# Fitting a helical minibinder to a KARI Rossmann domain

A lone glutamate stands out in this site, the only acidic side chain in a patch of arginines, prolines and small or greasy residues. It belongs to our target, a KARI N-terminal Rossmann domain-containing protein from Methanomicrobium. Every structure and outcome here comes from computation, and none has been measured at the bench.

Here is the target: MINRDVLSDYFAQNCGGRIAGVIGYGAEGAVCAECLRGAGINAVVGVRPGPSWERASTAGFEVYFISDAVAMSDIVLITHPPAIFEAIFPRFVRPFLRAGQELWFLDSNCLLLLHPDCPRRDEFALPEGVKIRIVGTDDFC

And here is the starting binder, 63 residues long: MSEELRKLLDPEVFSKMSLEEKRKVLKEAAKYKDEDFEETAMRILRATGYDDEVIDLIEEALE

Structure prediction before any mutation:
């Protein structure tokens, strides 16, 4: 995980004026949401019902179903590790992405699932006009 | 992780466990928080058709 101060500065420099949807609220997701809020970025949290929902709500974030958070956000920030990303992306994220959004990954290993040789590549195909970024980098993928 | 734990996390063995047994073995495996756990989690999720119960258990184990 990137240092919190570095992460907050990164978000301040790259997210201003837009809504960031933090998808997932485990340890990494919570750090991201906190750093976005600390940087003055409008952040919402997208999770399935359960303990993560309760923790995010208690921490003061607006919490939505994953699909709703994706639909309302300009930046969709995936905070899950690859196994969970594989499980939730085709069902709860991909169908709700639209042109103009940015899809950001905290764990770059998630990008291996988008490789053309992956057996389920079609299920991870992005709609036209969605850009990919790895958190901590200066350029889109 | 130990060979005994790996055998318990074989999808065919794992799928037959009770909820509490599944929770226990996944929490033990998650202590490694490494490529072994990530590959194991991915294997189980794929074998169960990304079952919501299994997603919940893996997320819980990583907390």

That glutamate is target E86, and binder R46 begins in a salt bridge with it. Binder helix 4 lies on target P82 and A83, and the following loop places Y50 against target E86, A87 and R120. Helix 5 covers target I84, while acids in and just after it pair with target R48, R55 and R91.

Mutations always refer to the binder. We compare each variant with the reference, the best design so far.

## 1. R46E + L62Y

This variant is predicted to be strongly deleterious. On helix 4, R46E trades the salt bridge to target E86 for an acid with no lasting partner. On helix 5, Y62 rests on target P81, which leucine only grazed. The binder shifts, and its I55 leaves target R48. Losing the charge pair is a plausible cause, and we keep the starting design.

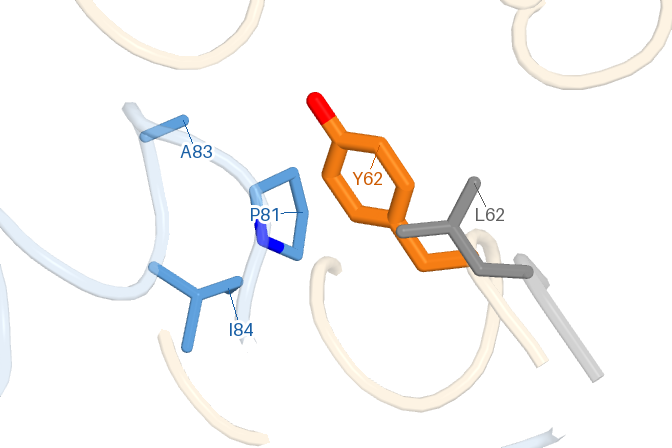
L62Y beside target P81, A83 and I84, with the old side chain gray, the new one orange and target residues blue. Throughout, dashed lines are the polar contacts of just the one model drawn; the description keeps to bonds found in a majority of the models.

## 2. A41V + M42I + R46K

These helix 4 mutations are expected to hurt badly, so the reference stays. No reliable binding mode emerges. Binder A41 had brushed target A83, and M42 had covered P82 and A83. Valine and isoleucine branch close to the backbone and may fit this surface poorly, while lysine keeps the charge of R46 with less reach. We cannot separate these effects.

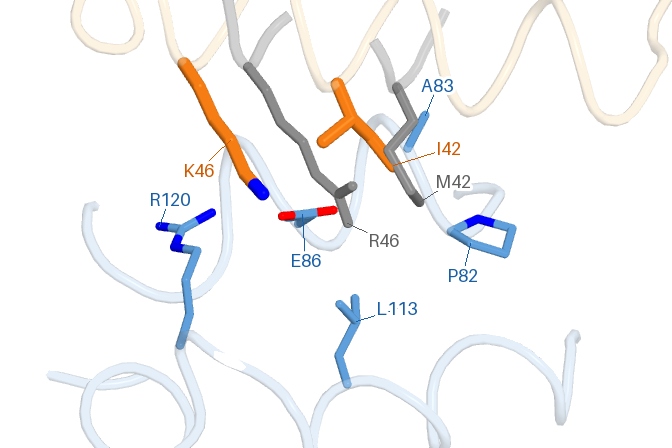
M42I and R46K with target P82, A83, E86, L113 and R120.

## 3. L62Y + E63Q

The pair is predicted to be neutral and is not adopted. Y62 spreads its ring over target P81 and I84, while Q63, at the binder's tail, gives up the salt bridge to target R55 and only skims G26, A27 and R55. A gain may offset a loss. Since tyrosine is tolerated here, suspicion for variant 1 falls on R46E.

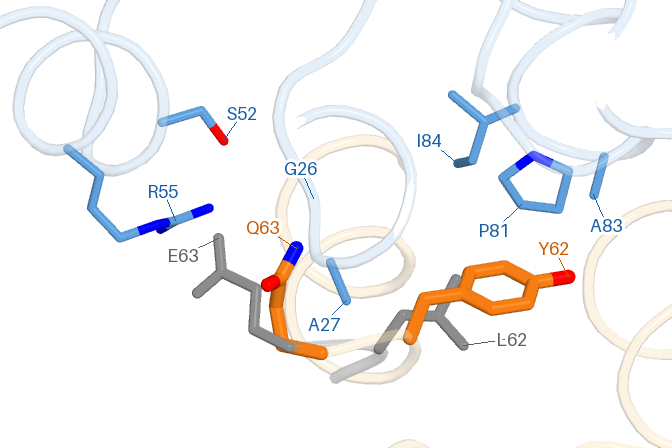
E63Q and L62Y among target G26, A27, S52, R55, P81, A83 and I84.

## 4. R46E + I55L

In silico, this variant underperforms by a wide margin. The binder finds no dependable placement. Again the partner of target E86 becomes an acid, and leucine reshapes the helix 5 side chain that lay against target R48 and A87. The charge reversal may be enough to explain the result in this background. Neither mutation is kept.

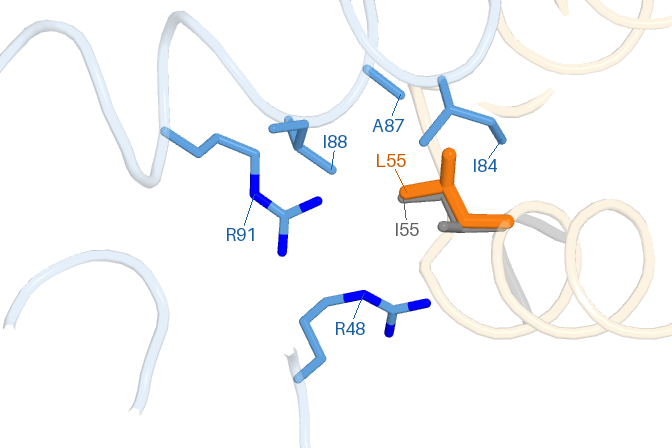
I55L, overlaid on the earlier pose, near target R48, I84, A87, I88 and R91.

## 5. E38I + E63Q

The predicted effect is neutral, leaving the reference in place. On helix 4, E38 had touched target P82 and A83 and hydrogen-bonded to the A83 backbone. Isoleucine cannot make that bond, but finds nonpolar company in target P81 and P82. Q63 holds target R55 through a hydrogen bond, suggesting that the tail can manage without a charged side chain.

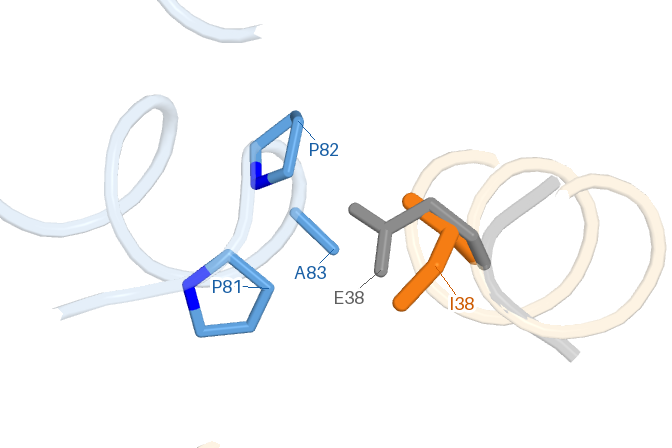
E38I next to target P81, P82 and A83.

## 6. E38M + Y50K + I58L

We set this one aside, as it is expected to hurt severely. M38 lies on target P81 and A83, and L58 keeps isoleucine's contact with I84. The big change is in the loop: Y50 had packed on target E86, A87 and R120, hydrogen-bonding to both charged residues, whereas K50 hardly reaches R91.

Binder E59 also loses its salt bridge to target R48 and bonds to H80, and binder R46 sits near the like charge of R120. Swapping a ring for a cation among arginines is the likeliest problem.

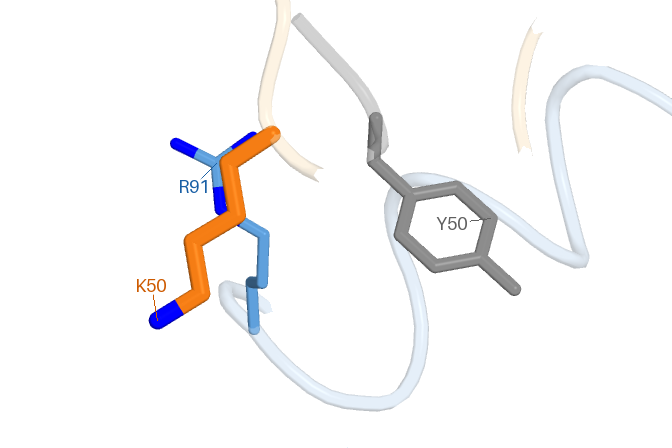
Y50K near target R91, with the old binder overlaid on the new pose.

## 7. E38I + I58L

This pair underperforms in silico, though less drastically, and is dropped. I38 again meets target P81 and P82, and L58, on helix 5, still meets I84. Despite some new contacts, packing is lost between binder M42 and target P82, binder R46 and target E86, and binder I55 and target R48. E38I was tolerated in variant 5, so leucine's shape may be unsettling its neighbors.

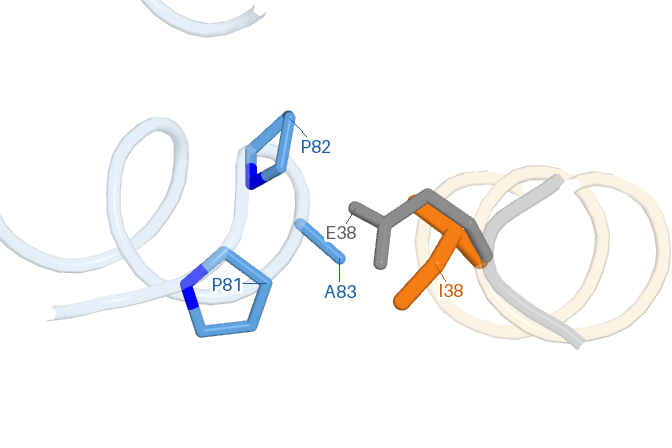
E38I against target P81, P82 and A83.

## 8. E38Q + L45V + E63D

Together these are predicted to be highly deleterious, and the reference stands. D63 preserves the salt bridge to target R55, but helix 4 loosens. Q38 lacks the bond to the A83 backbone and just grazes target P81 and P82. V45 scarcely reaches target A83, where leucine had packed. Small target side chains probably need a partner long enough to meet them.

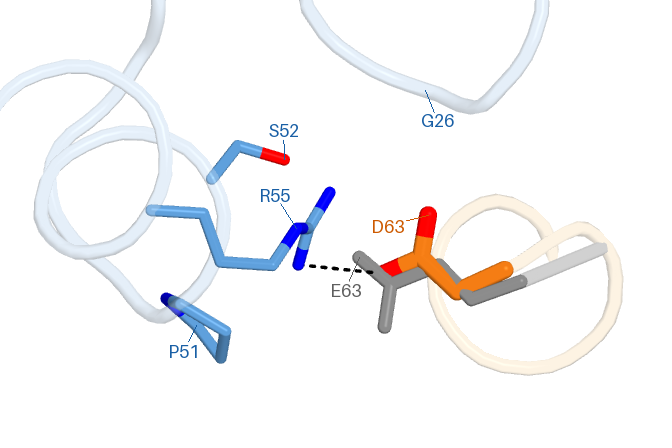
E63D with target G26, P51, S52 and R55.

## 9. E38I + M42E + Y50K

Here the mutations are expected to hurt a great deal, and none is retained. The complex has no trustworthy arrangement. Beyond the previously tolerated E38I, M42E puts a charge where methionine covered nonpolar target P82 and A83, and Y50K again removes the loop's ring. Either could be responsible.

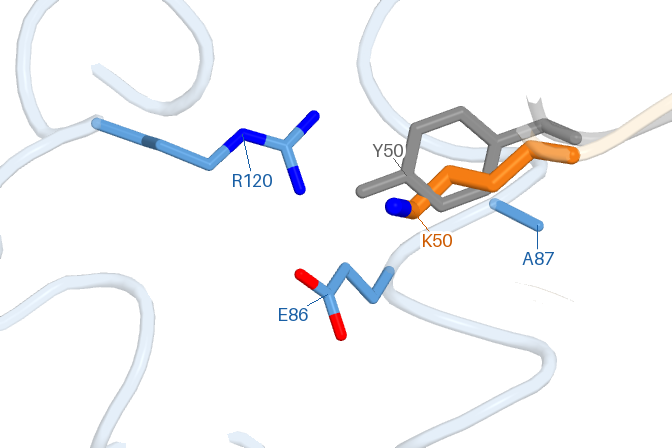
Y50K alongside target E86, A87 and R120.

## 10. T40A + L62Y

This variant outperforms the starting design in silico and becomes the reference. Y62 packs on target P81 and I84, where leucine only brushed P81, and a broad ring suits that nonpolar surface. Position 40 makes no lasting target contact with either side chain, though alanine may steady helix 4. Since L62Y was neutral alongside E63Q, we credit the pair.

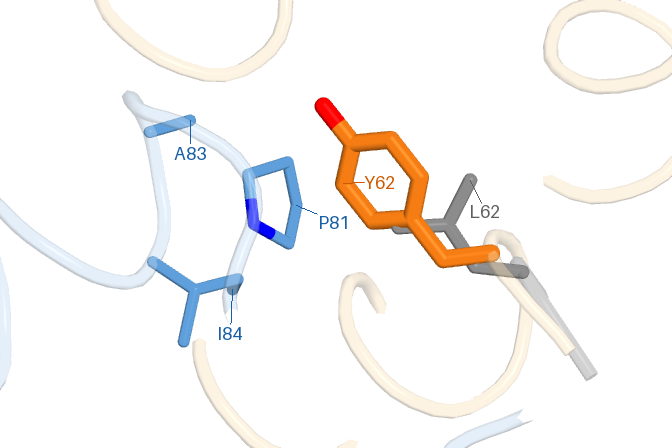
L62Y over target P81, A83 and I84.

## 11. R46I + I55Y + E63T

The prediction for this trio is strongly deleterious, so we stay with variant 10. No convincing complex forms. R46I removes the salt bridge to target E86, I55Y brings a bulky ring to the spot against target R48 and A87, and E63T replaces an acid that held target S52 and R55. With so much altered, the cause is unresolved.

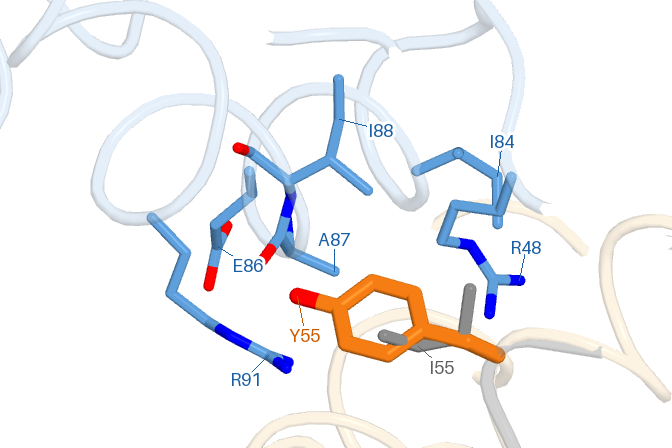
I55Y, overlaid on the earlier pose, amid target R48, I84, E86, A87, I88 and R91.

## 12. R46Q + E63M

These mutations underperform heavily in silico and go no further. Q46 keeps a hydrogen bond to target E86, but no charge pairing. M63 leans on target S52, giving up polar bonds to S52 and R55. Binder D52 gains a salt bridge to target R48, which apparently cannot make up for the two lost.

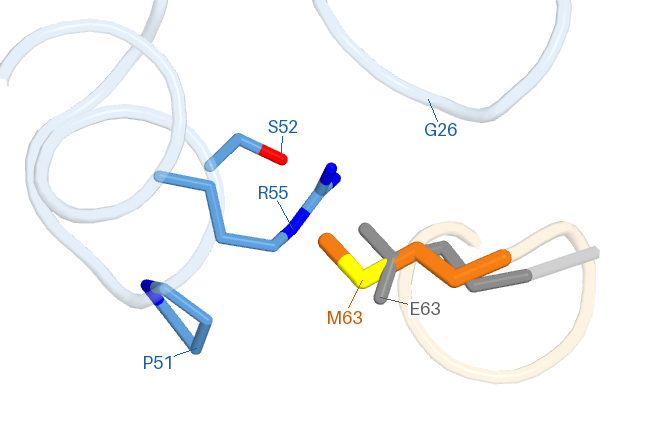
E63M near target G26, P51, S52 and R55.

## 13. E38I + M42F + D52K

This combination is expected to hurt sharply, and the reference holds. The binder's position becomes uncertain. Alongside E38I, M42F sets a rigid ring where flexible methionine lay on target P82 and A83. D52K, on helix 5, turns the partner of target R91 into a like charge. Crowding and repulsion are both plausible.

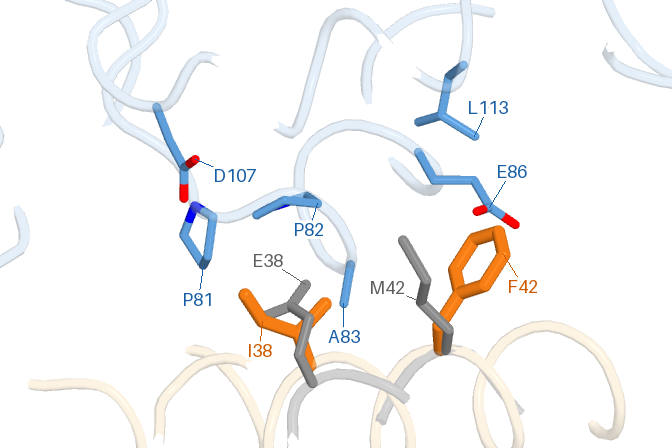
E38I and M42F, overlaid on the earlier pose, with target P81, P82, A83, E86, D107 and L113.

## 14. D36E + T48S + E63Q

The three are predicted to be beneficial, and all join the reference. Binder positions 36 and 48, on helix 4, have no stable target contact before or after. Q63 hydrogen-bonds to target R55, replacing glutamate's salt bridge there and losing its bond to S52. The contacts do not explain the gain, which might arise within the binder's own helix.

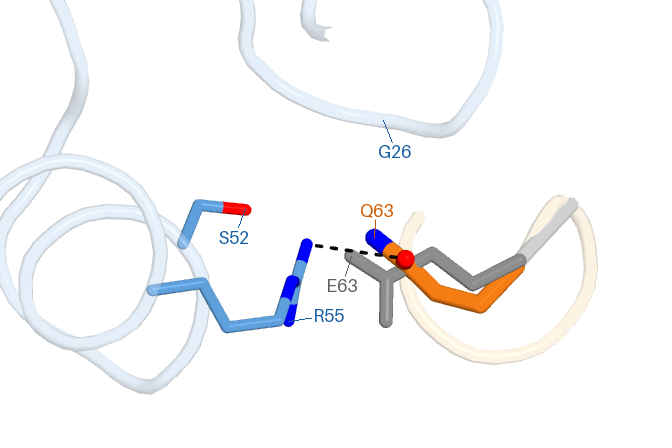
E63Q beside target G26, S52 and R55.

## 15. L19K + R46E

This pair is expected to help, and it gives us a new reference. Position 19, on helix 3, stays clear of the target. R46 had paired with target E86 but also lay near the positive R120, whereas E46 rests on A87 in a shifted pose. Binder M42 slides from target P82 and A83 to E86 and A87, and L45 gains I84. Binder E38 loses its bond to the A83 backbone.

Why does R46E fare so differently than in variants 1 and 4? Perhaps the accumulated mutations, or L19K itself, let the binder settle where the old salt bridge is unnecessary. A mutation's value can depend on the sequence around it.

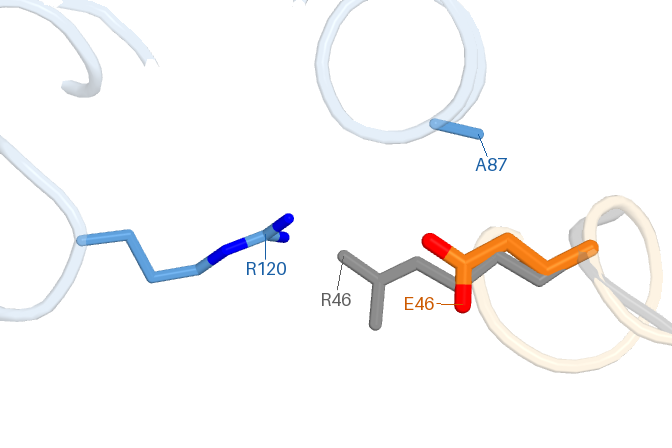
R46E with target A87 and R120, with the old binder overlaid on the new pose.

## 16. L45P + Y50L + E53R

In silico this variant badly underperforms, so variant 15 remains the reference. No credible pose appears. Proline probably distorts helix 4 where L45 covered target I84 and A87. Y50L shrinks a ring that now packs on target R48, A87, R91 and F92. E53R, on helix 5, adds positive charge at a position that grazed target P51. Any of these could contribute.

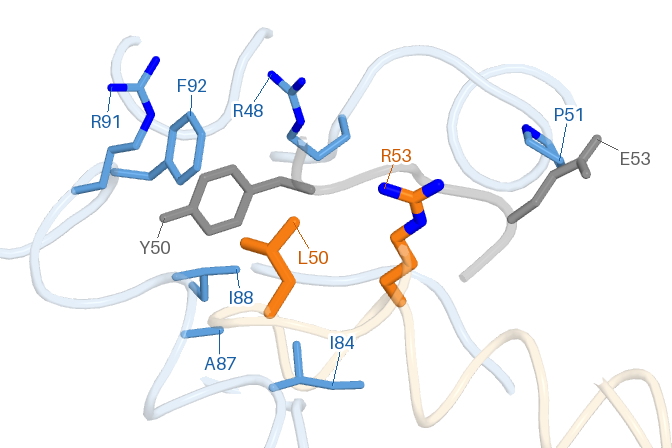
Y50L and E53R, overlaid on the earlier pose, with target R48, P51, I84, A87, I88, R91 and F92.

## 17. E46D + D56E

Although both preserve charge, they are predicted to be very deleterious and are discarded. The shorter D46 loses target A87. On helix 5, the longer E56 keeps the salt bridge to target R55 and adds contacts with P51 and S52. But binder D52 leaves target P49, binder I55 leaves I84, and Y62 loses a hydrogen bond to the A83 backbone. Side-chain length seems to matter for seating the whole binder.

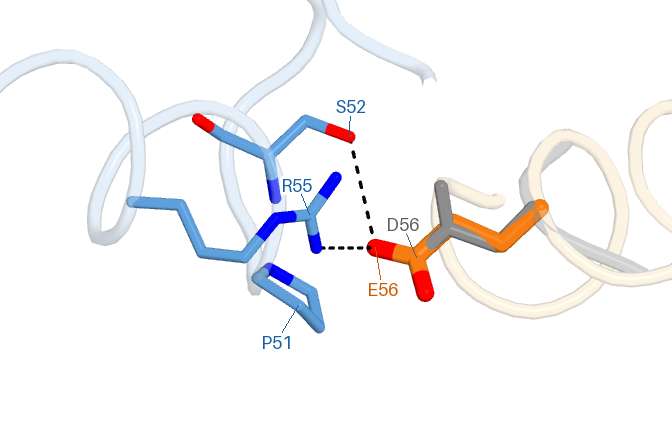
D56E against target P51, S52 and R55.

## 18. E38W + A41L + D52A

We expect these to hurt substantially, and the reference is unchanged. The binder has no well-defined placement. W38 and L41 add bulk to helix 4 beside target P82 and A83. D52A removes an acid that nestled along target R48, P49, G50 and P51 and hydrogen-bonded to the backbone and side chain of S52. Both crowding and lost bonds may matter.

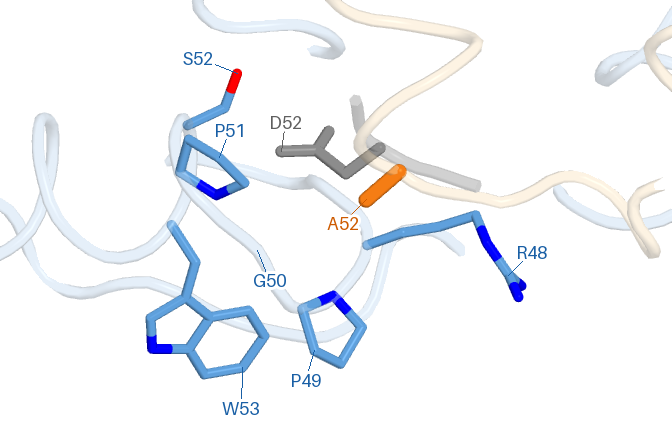
D52A by target R48, P49, G50, P51, S52 and W53.

## 19. A41H + E46K + E59A

This variant is predicted to be deeply deleterious and is not kept. Its binding mode is unresolved. Histidine enlarges position 41 next to target A83, lysine reverses the charge of the residue resting on A87, and alanine removes the stretch of E59, on helix 5, that packed on target P81 and I84. We cannot single out one cause.

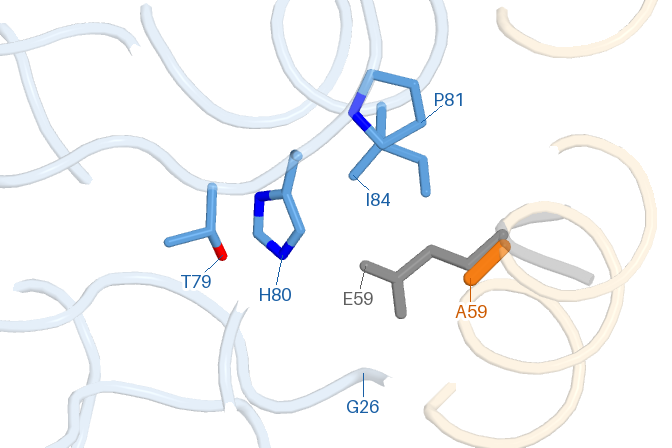
E59A, overlaid on the earlier pose, with target G26, T79, H80, P81 and I84.

## What this target wants

The best design is variant 15, carrying L19K + D36E + T40A + R46E + T48S + L62Y + E63Q. It far outperforms the start in silico, and its interface is predicted with confidence.

Its sequence is: MSEELRKLLDPEVFSKMSKEEKRKVLKEAAKYKDEEFEEAAMRILEASGYDDEVIDLIEEAYQ

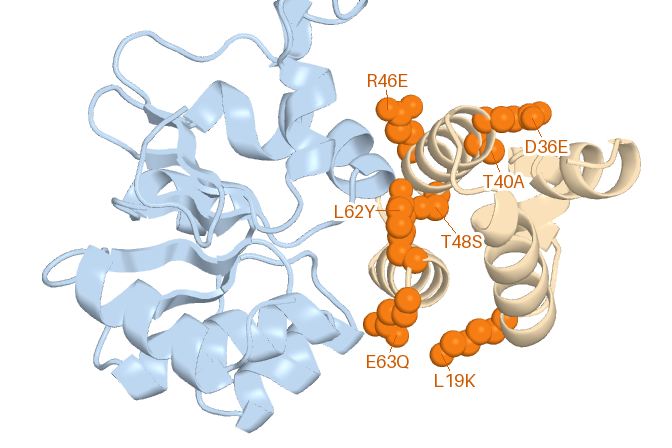
The final complex, with the target pale blue, the binder pale orange and side chains that differ from the start as orange spheres.

The predictions favor close coverage of the target stretch from P81 to A87. Binder L45, I55 and I58 bring aliphatic side chains to target I84, and flexible M42 lies across E86 and A87. Glutamates at binder positions 38, 46 and 59 contribute by packing, so their length seems useful.

They also favor two tyrosines. Binder Y62 covers target P81 to A83 and bonds to the A83 backbone. Binder Y50 sits among target R48, A87, R91 and F92, with its backbone and that of G49 bonding to R48. Short acids complete the interface: binder D52 bonds to target S52, and binder D56 pairs with target R55.

The predictions disfavor variants that remove the ring at binder position 50, put lysine at 50 or 52, enlarge A41, or replace M42, L45 or I55, although these lessons all come from combined mutations. At position 46, the favored charge depends on context: arginine while it pairs with target E86, and glutamate in the shifted pose where it rests on A87.